# Antibody Fv design against ribosomal protein uL29

The target is large ribosomal subunit protein uL29 from Pseudomonadota.

Target sequence: MADAKELRGMSDAALQSKLGELLKEQMGMRFQHAMAQLENTARIRQVRREVAQVRTIITEKQREGGQ

Starting Fv, with heavy (HC) and light (LC) chains each numbered sequentially: VH: QVQLVQSGAEVKKPGSSVKVSCKASGGSISKHFVGWVRQAPGQGLEWVGSVLPILGSINYARKFQGRVTITADKSSNIAYMELTSLRFEDTAVYYCARFLLFLEPYVKLSSDDLEEVWGQGTTVTVSS VL: QSALTQPPSASGSPGQSVTISCTGTYNDGVDYQFISWYQQHAGKVPKLMIFEVSKRPSGVPDRFSGSKSGNTASLTVSGLQAEDEADYYCSSLNFDTEKFVFGGGTKLTVL

Co-folded model of the target and the binder:
């Protein structure tokens, strides 16, 4: 799991791509849960945290660019 | 081949309600958003709402919140949209669509899950 | 008003390339990683041409390509043919809200 400093060093394009893959994984795990096939609880929490981190960093960069 | 067949055209008076059905065959609606998209004469595509049956989630465009109800019955493979308090501006063709949702490698999809399918459309005319 | 803005029209001559833009606004709730493009001929149902920004469904020719930069997605139609004359819509799915949005549409004319 990347820390906030590493995420802030990424380009906007790289952050958007990372967010997209995390969102797809998160939806996939919701499907797996509904199908009684989900076993990795640690990954669920990790993905949730990473999505929140990446969204926060994207918002920060947009506000900085808006100045 | 997955197909979506919608119920027939409707002529309605202002203030009434319409319920449109969308029956899928040749494939399941369970792992897909089944969405309702309308198109008024000469206008663009407008999302009304959708259901994702496997998760039991239903969402509507803000414009239709409070007037639209969307449901799906996984066992019969039918989705429904009901729009109430009809107005002249609700005159449109209403499409159902089984949107492509590609979640590999996280969800294994069968070959019939890999295509996006639209119904033929249901014309709803609101006139007095 | 759609959160996704498209030019109302675009045109090109046979054999040329045309690019159609699809632009959102800041804080618009659009997930730009999940942009799709649809083609609709007059009187017909929409057909999916591009999903996930740049992926083509089976049967869609590779002269249709998609890309994005920031909050702008683009559909490029190269080697224009008469049958490409149609309306084109972008759309997006937001994975958190599970809501879709369509752009206003672009009428592509082949001159």
């Amino acid at each position: 799991m990347a820390d906030a400093k590493e995420l802030r060093g990424m380009s906007d394009a790289a952050l958007q791509s990372k967010l997209g893959e995390l969102l797809k994984e998160q939806m996939g795990m919701r499907f797996q849960h509904a199908m009684a096939q989900l076993e990795n609880t640690a990954r669920i929490r990790q993905v949730r945290r990473e999505v929140a981190q990446v969204r926060t960093i994207i918002t920060e960069k947009q506000r900085e660019g808006g100045q | 081949q997955v197909q979506l067949v919608q119920s027939g055209a409707e002529v309605k008076k202002p203030g009434s309600s319409v319920k449109v059905s969308c029956k899928a065959s040749g494939g399941s609606i369970s792992k897909h958003f089944v969405g309702w998209v309308r198109q008024a004469p000469g206008q663009g595509l407008e999302w009304v709402g959708s259901v994702l049956p496997i998760l039991g989630s239903i969402n509507y465009a803000r414009k239709f919140q409070g007037r639209v109800t969307i449901t799906a019955d996984k066992s019969s493979n039918i989705a429904y949209m009901e729009l109430t308090s009809l107005r002249f501006e609700d005159t449109a063709v209403y499409y159902c669509a089984r949107f492509l949702l590609f979640l590999e490698p996280y969800v294994k999809l069968s070959s019939d899950d890999l295509e996006e399918v639209w119904g033929q459309g249901t014309t709803v005319t609101v006139s007095s | 008003q759609s959160a996704l803005t498209q030019p109302p029209s675009a045109s090109g001559s046979p054999g040329q390339s045309v690019t159609i833009s699809c632009t959102g606004t800041y804080n618009d709730g659009v997930d730009y990683q999940f942009i799709s493009w649809y083609q609709q001929h007059a009187g017909k149902v929409p057909k999916l041409m591009i999903f996930e920004v740049s992926k083509r469904p089976s049967g869609v020719p590779d002269r249709f390509s998609g890309s994005k930069s920031g909050n702008t997605a683009s559909l490029t139609v190269s080697g224009l043919q008469a049958e490409d004359e149609a309306d084109y819509y972008c759309s997006s799915l937001n994975f958190d809200t599970e809501k879709f949005v369509f752009g206003g549409g672009t009428k592509l004319t082949v001159l």

All structures and binding effects here come from computation, not experiment.

## HC loops and LC CDR1

The first candidate changes HC Glu104 to Lys and HC Tyr106 to Ala. The glutamate grazes target Lys24, while the tyrosine lies against target Lys24, Glu25 and Gly28 and makes a backbone hydrogen bond to target Gln32. Predicted binding is sharply reduced. Alanine keeps only the Gly28 and Gln32 contacts, and the new lysine finds no steady partner. Lost ring packing, positive charge near target Lys24, or both could be responsible.

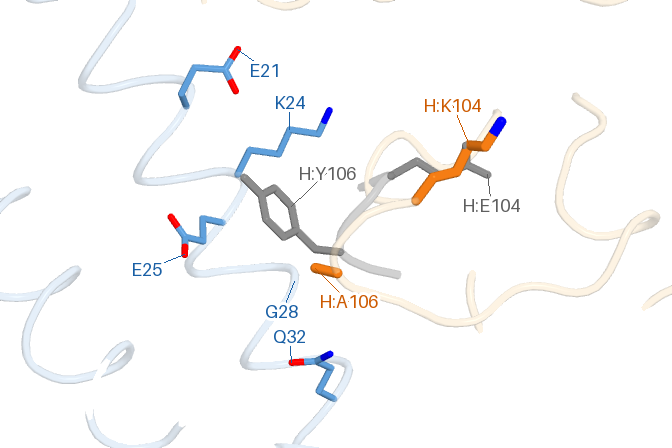
HC Tyr106 to Ala and Glu104 to Lys (old side chains gray, new orange), with target Glu21, Lys24, Glu25, Gly28 and Gln32 in blue. Here and below, any dashes link polar atoms that lie close in one sampled model; a bond that most other predictions lack is treated as absent in the text.

Again from the start, HC Tyr106 to Phe is paired with LC Asp31 to Leu, replacing a salt-bridge partner of target Arg55. The modelled interaction gets stronger, making this the best design so far. Phenylalanine still covers target Lys24 and Glu25, and leucine settles against target Gly20 and Leu23. Nonpolar packing may outweigh the lost salt bridge, though neither change is tested alone.

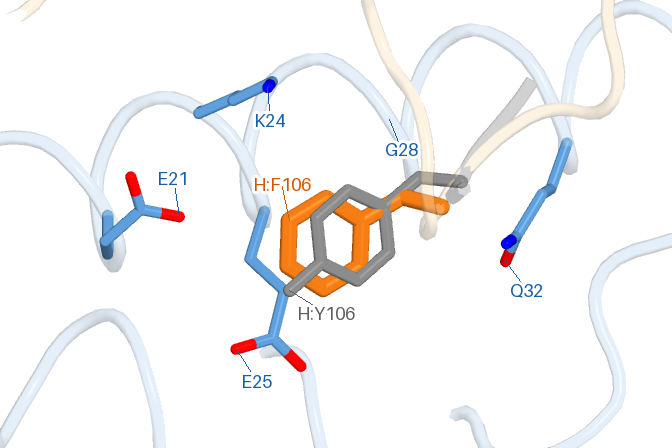
HC Tyr106 to Phe, beside target Lys24, Glu25 and Gly28.

Built on that design, the next candidate changes HC Leu52 to Ile, at target Phe31, and LC Gln33 to Glu, where glutamine touches target Gly20 and hydrogen-bonds to the target Ser17 backbone. Predicted binding is essentially unchanged, and neither is kept. Isoleucine preserves the Phe31 contact, while glutamate only rests against Ser17, suggesting that this hydrogen bond contributes little.

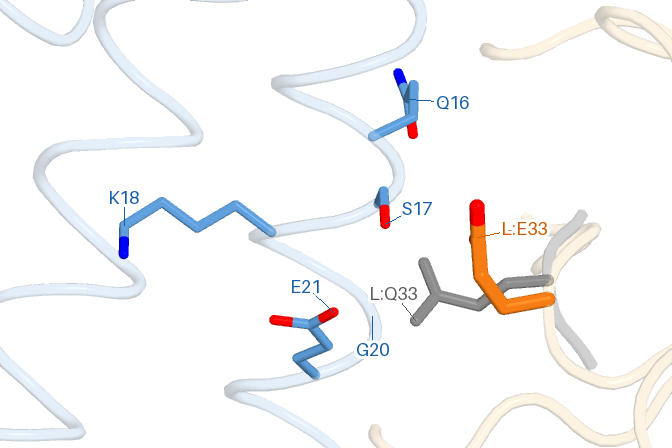
LC Gln33 to Glu, near target Gln16, Ser17 and Gly20.

## HC loops along target Lys24 to Ala34

HC Glu104 to Ile and HC Phe106 to Leu alter a backbone hydrogen-bond partner of target Lys24 and the ring over target Lys24 and Glu25. The modelled interface deteriorates. The pose shifts: isoleucine meets target Phe31, leucine moves to target Gly28 and Gln32, and HC Leu101 loses its contacts. The ring may help position this loop.

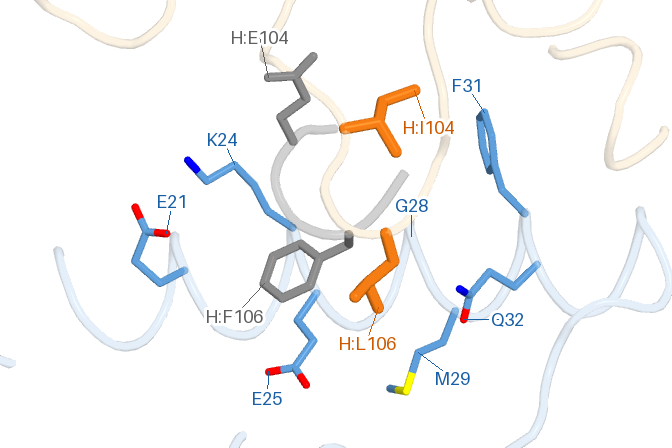
HC Phe106 to Leu and Glu104 to Ile, with target Lys24, Gly28, Phe31 and Gln32.

Next come HC Leu55 to Ile and HC Leu101 to Ala. Both leucines touch target Phe31; the former also reaches target Arg30, the latter target Met27. Predicted binding is reduced. Isoleucine keeps the same partners, but alanine has no steady contact, probably being too short to reach this hydrophobic patch.

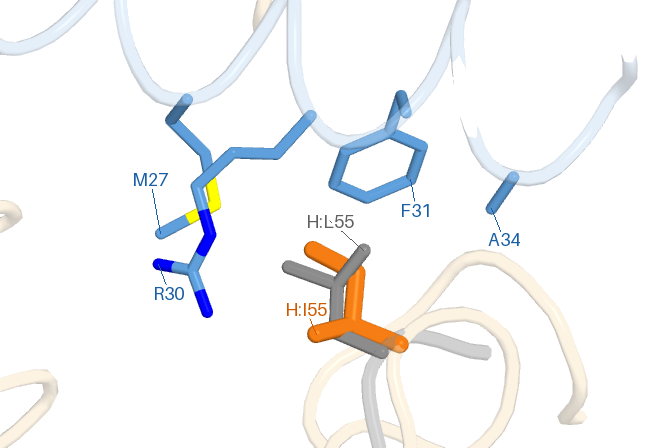
HC Leu55 to Ile, facing target Arg30 and Phe31.

HC Phe102 to Ile, at another backbone hydrogen bond to target Lys24, accompanies HC Phe106 to Met, over target Lys24 and Glu25. The modelled interaction gets weaker. The backbone bond survives, but methionine trades target Lys24 for Gly28 and Met29, and HC Leu101 disengages again. A flexible chain seems a poor substitute for the ring.

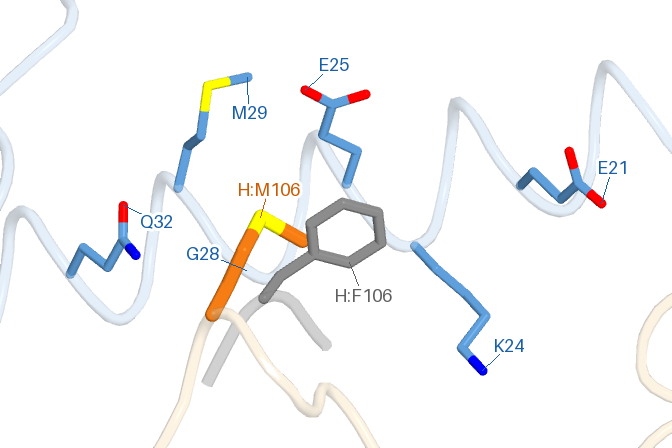
HC Phe106 to Met, with target Glu25, Gly28 and Met29.

## HC CDR3 and the LC loops near target Arg55 and Gln62

Another candidate returns HC Phe106 to Tyr, over the same target pair, and changes LC Tyr26 to Ile, where the ring just brushes target Gln62. Predicted binding stays about level, so the best design so far stands. Tyrosine regains target Gly28, and isoleucine makes no lasting contact. Either ring appears acceptable at HC position 106.

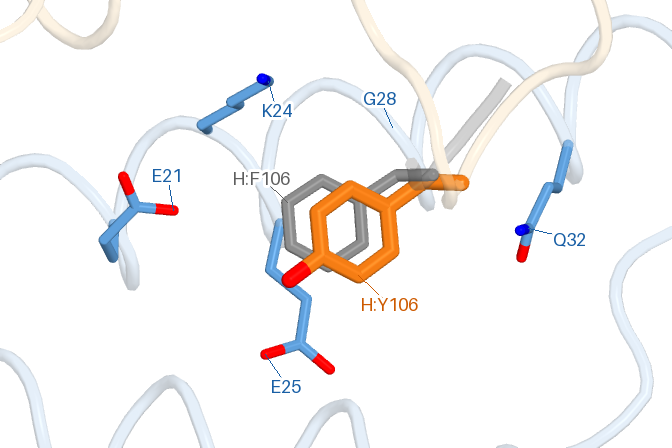
HC Phe106 to Tyr, beside target Lys24, Glu25 and Gly28.

HC Phe106 to Tyr is now combined with LC Asp96 to Ile. That aspartate touches target Leu23 and forms a salt bridge with target Arg55. The modelled interface improves, and both changes carry forward. Isoleucine lies against Leu23 and Arg55, LC Val30 also reaches Leu23, and LC Asp28 takes over the salt bridge. The likely gain is extra hydrophobic cover with the arginine's charge still paired, since restoring tyrosine brings no evident benefit in the preceding candidate.

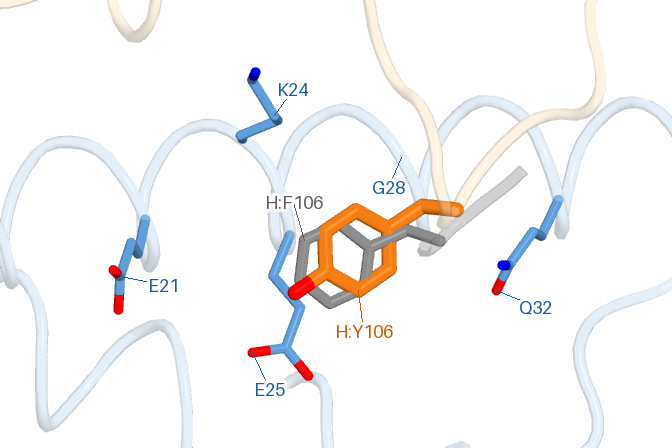
HC Phe106 to Tyr, with target Lys24, Glu25, Gly28 and Gln32.

## Around target Phe31 and Leu23

On this new background, HC Leu101 to Met and HC Leu103 to Arg replace neighbors of target Phe31; HC Leu103 also touches target Met27. Predicted binding is reduced. Both replacements reach Phe31, but arginine gives up Met27, and its charge probably suits this greasy surface poorly.

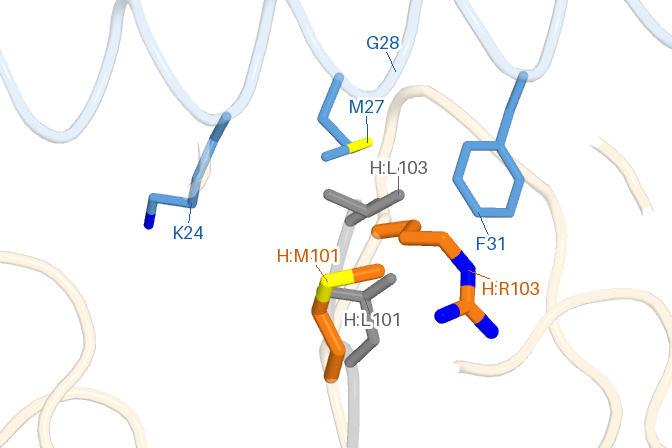
HC Leu103 to Arg and Leu101 to Met, around target Met27 and Phe31.

HC Lys31 to His, against target Phe31, comes with LC Asp28 to Glu, at the salt bridge to target Arg55. The result is a weaker modelled interaction. Histidine retains Phe31, but glutamate hardly reaches Arg55, and LC Val30 loses that arginine too. Geometry may matter here as much as charge.

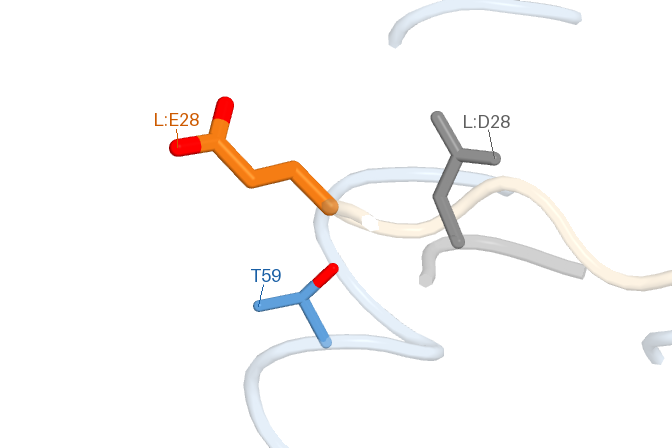
LC Asp28 to Glu, with the old binder overlaid on the new pose and target Thr59 drawn.

The next pair is HC Lys31 to Asn, again at target Phe31, and LC Phe34 to Tyr, whose original ring spans target Gly20, Leu23 and Lys24. Here the modelled interface deteriorates. Asparagine only skims Phe31. Tyrosine hydrogen-bonds to the Gly20 backbone but leaves Leu23 and Lys24, so the added bond apparently fails to repay the lost packing.

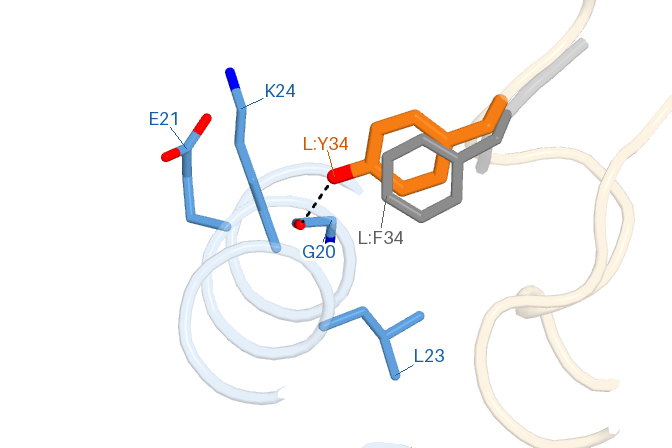
LC Phe34 to Tyr, by target Gly20, Leu23 and Lys24.

HC Leu52 to Trp, at target Phe31, is tried with LC Gln33 to Phe. The glutamine now sits against target Leu19, Gly20 and Leu23, hydrogen-bonding to target Gln16 and the Gly20 backbone. Predicted binding drops. Tryptophan adds target Met27, but phenylalanine touches only Gln16 and Gly20 and cannot make those bonds. Their loss, or the added bulk, may be the cost.

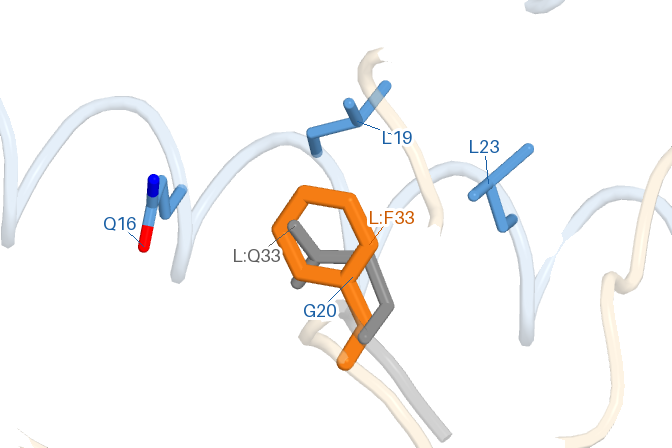
LC Gln33 to Phe, among target Gln16, Leu19, Gly20 and Leu23.

HC Leu103 to Tyr and LC Phe34 to Met replace the leucine on target Met27 and Phe31 and the ring on target Gly20, Leu23 and Lys24. The modelled interaction gets much weaker. Tyrosine has no stable partner, and methionine merely grazes Lys24. Losing hydrophobic packing from both chains at once plausibly explains the large drop.

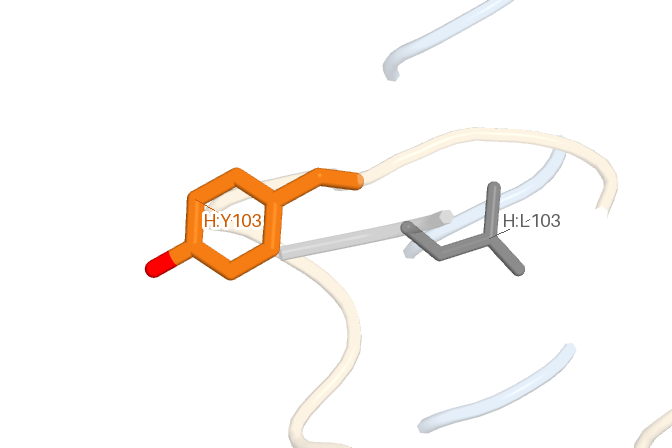
HC Leu103 to Tyr, with the old binder overlaid on the new pose and no target residue near enough to draw.

HC Leu101 to Phe, at target Phe31, joins LC Val30 to Gln, at target Leu23 and Arg55. This reduces predicted binding. Both positions keep their partners and phenylalanine adds target Met27, so the direct contacts do not explain it. Nearby, LC Asp28 loses packing against Arg55, as does LC Gln33 against Leu23.

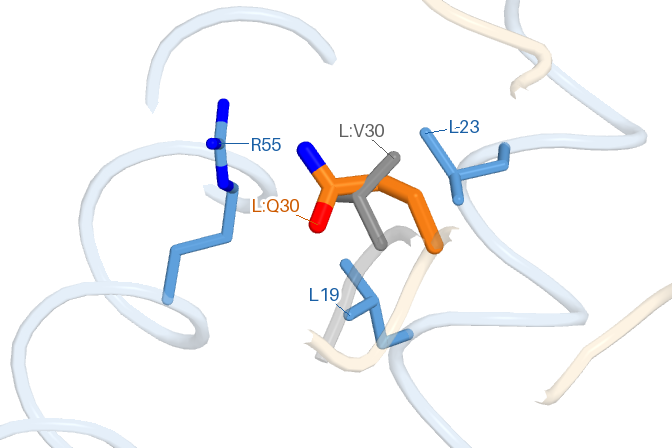
LC Val30 to Gln, near target Leu19, Leu23 and Arg55.

HC Leu55 to Phe enlarges a neighbor of target Arg30 and Phe31, and LC Ile96 to Phe does likewise at target Leu23 and Arg55. The modelled interface deteriorates, although the HC ring adds target Met27 and Ala34 and the LC ring adds target Val51. The contacts offer no explanation; crowding is one possibility.

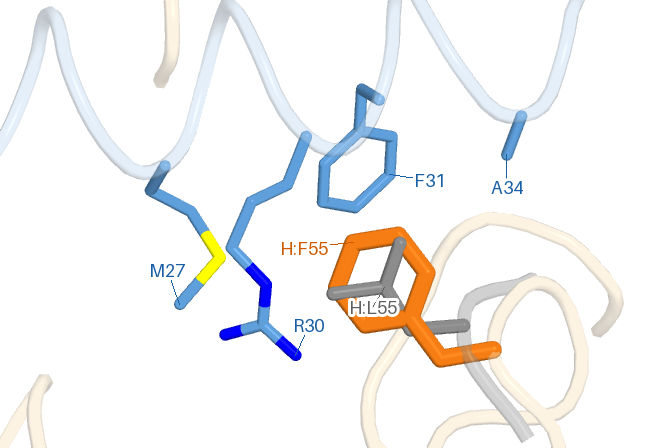
HC Leu55 to Phe, with target Met27, Arg30, Phe31 and Ala34.

## The whole interface

The best design overall carries LC Asp31 to Leu and LC Asp96 to Ile, with HC Tyr106 restored. Its predicted binding is improved over the start, and its interface is modelled with confidence.

Final sequence: VH: QVQLVQSGAEVKKPGSSVKVSCKASGGSISKHFVGWVRQAPGQGLEWVGSVLPILGSINYARKFQGRVTITADKSSNIAYMELTSLRFEDTAVYYCARFLLFLEPYVKLSSDDLEEVWGQGTTVTVSS VL: QSALTQPPSASGSPGQSVTISCTGTYNDGVLYQFISWYQQHAGKVPKLMIFEVSKRPSGVPDRFSGSKSGNTASLTVSGLQAEDEADYYCSSLNFITEKFVFGGGTKLTVL

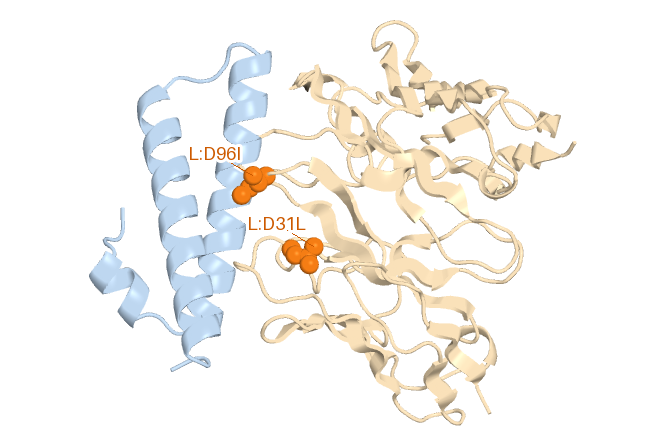
The final complex, with the target pale blue, the binder pale orange and side chains differing from the start as orange spheres.

Because changes come in pairs, preferences at single positions are inferences. Around target Met27 and Phe31, the predictions favor medium aliphatic side chains: leucine at HC 55, 101 and 103, and leucine or isoleucine at HC 52. Over target Lys24 and Glu25, they favor tyrosine or phenylalanine at HC 106.

Around target Leu23, they favor nonpolar LC Val30, Phe34 and Ile96, with leucine at LC 31 and LC Gln33 supplying hydrogen bonds alongside. LC Asp28 pairs with target Arg55, while the untested LC Glu52 and Glu98 pair with target Lys24 and Arg30, respectively.

The predictions argue against removing the rings at HC 106 or LC 34, shortening HC Leu101, charging HC 103, lengthening LC Asp28, or swapping aliphatic contact residues for aromatics simply to touch more of the target.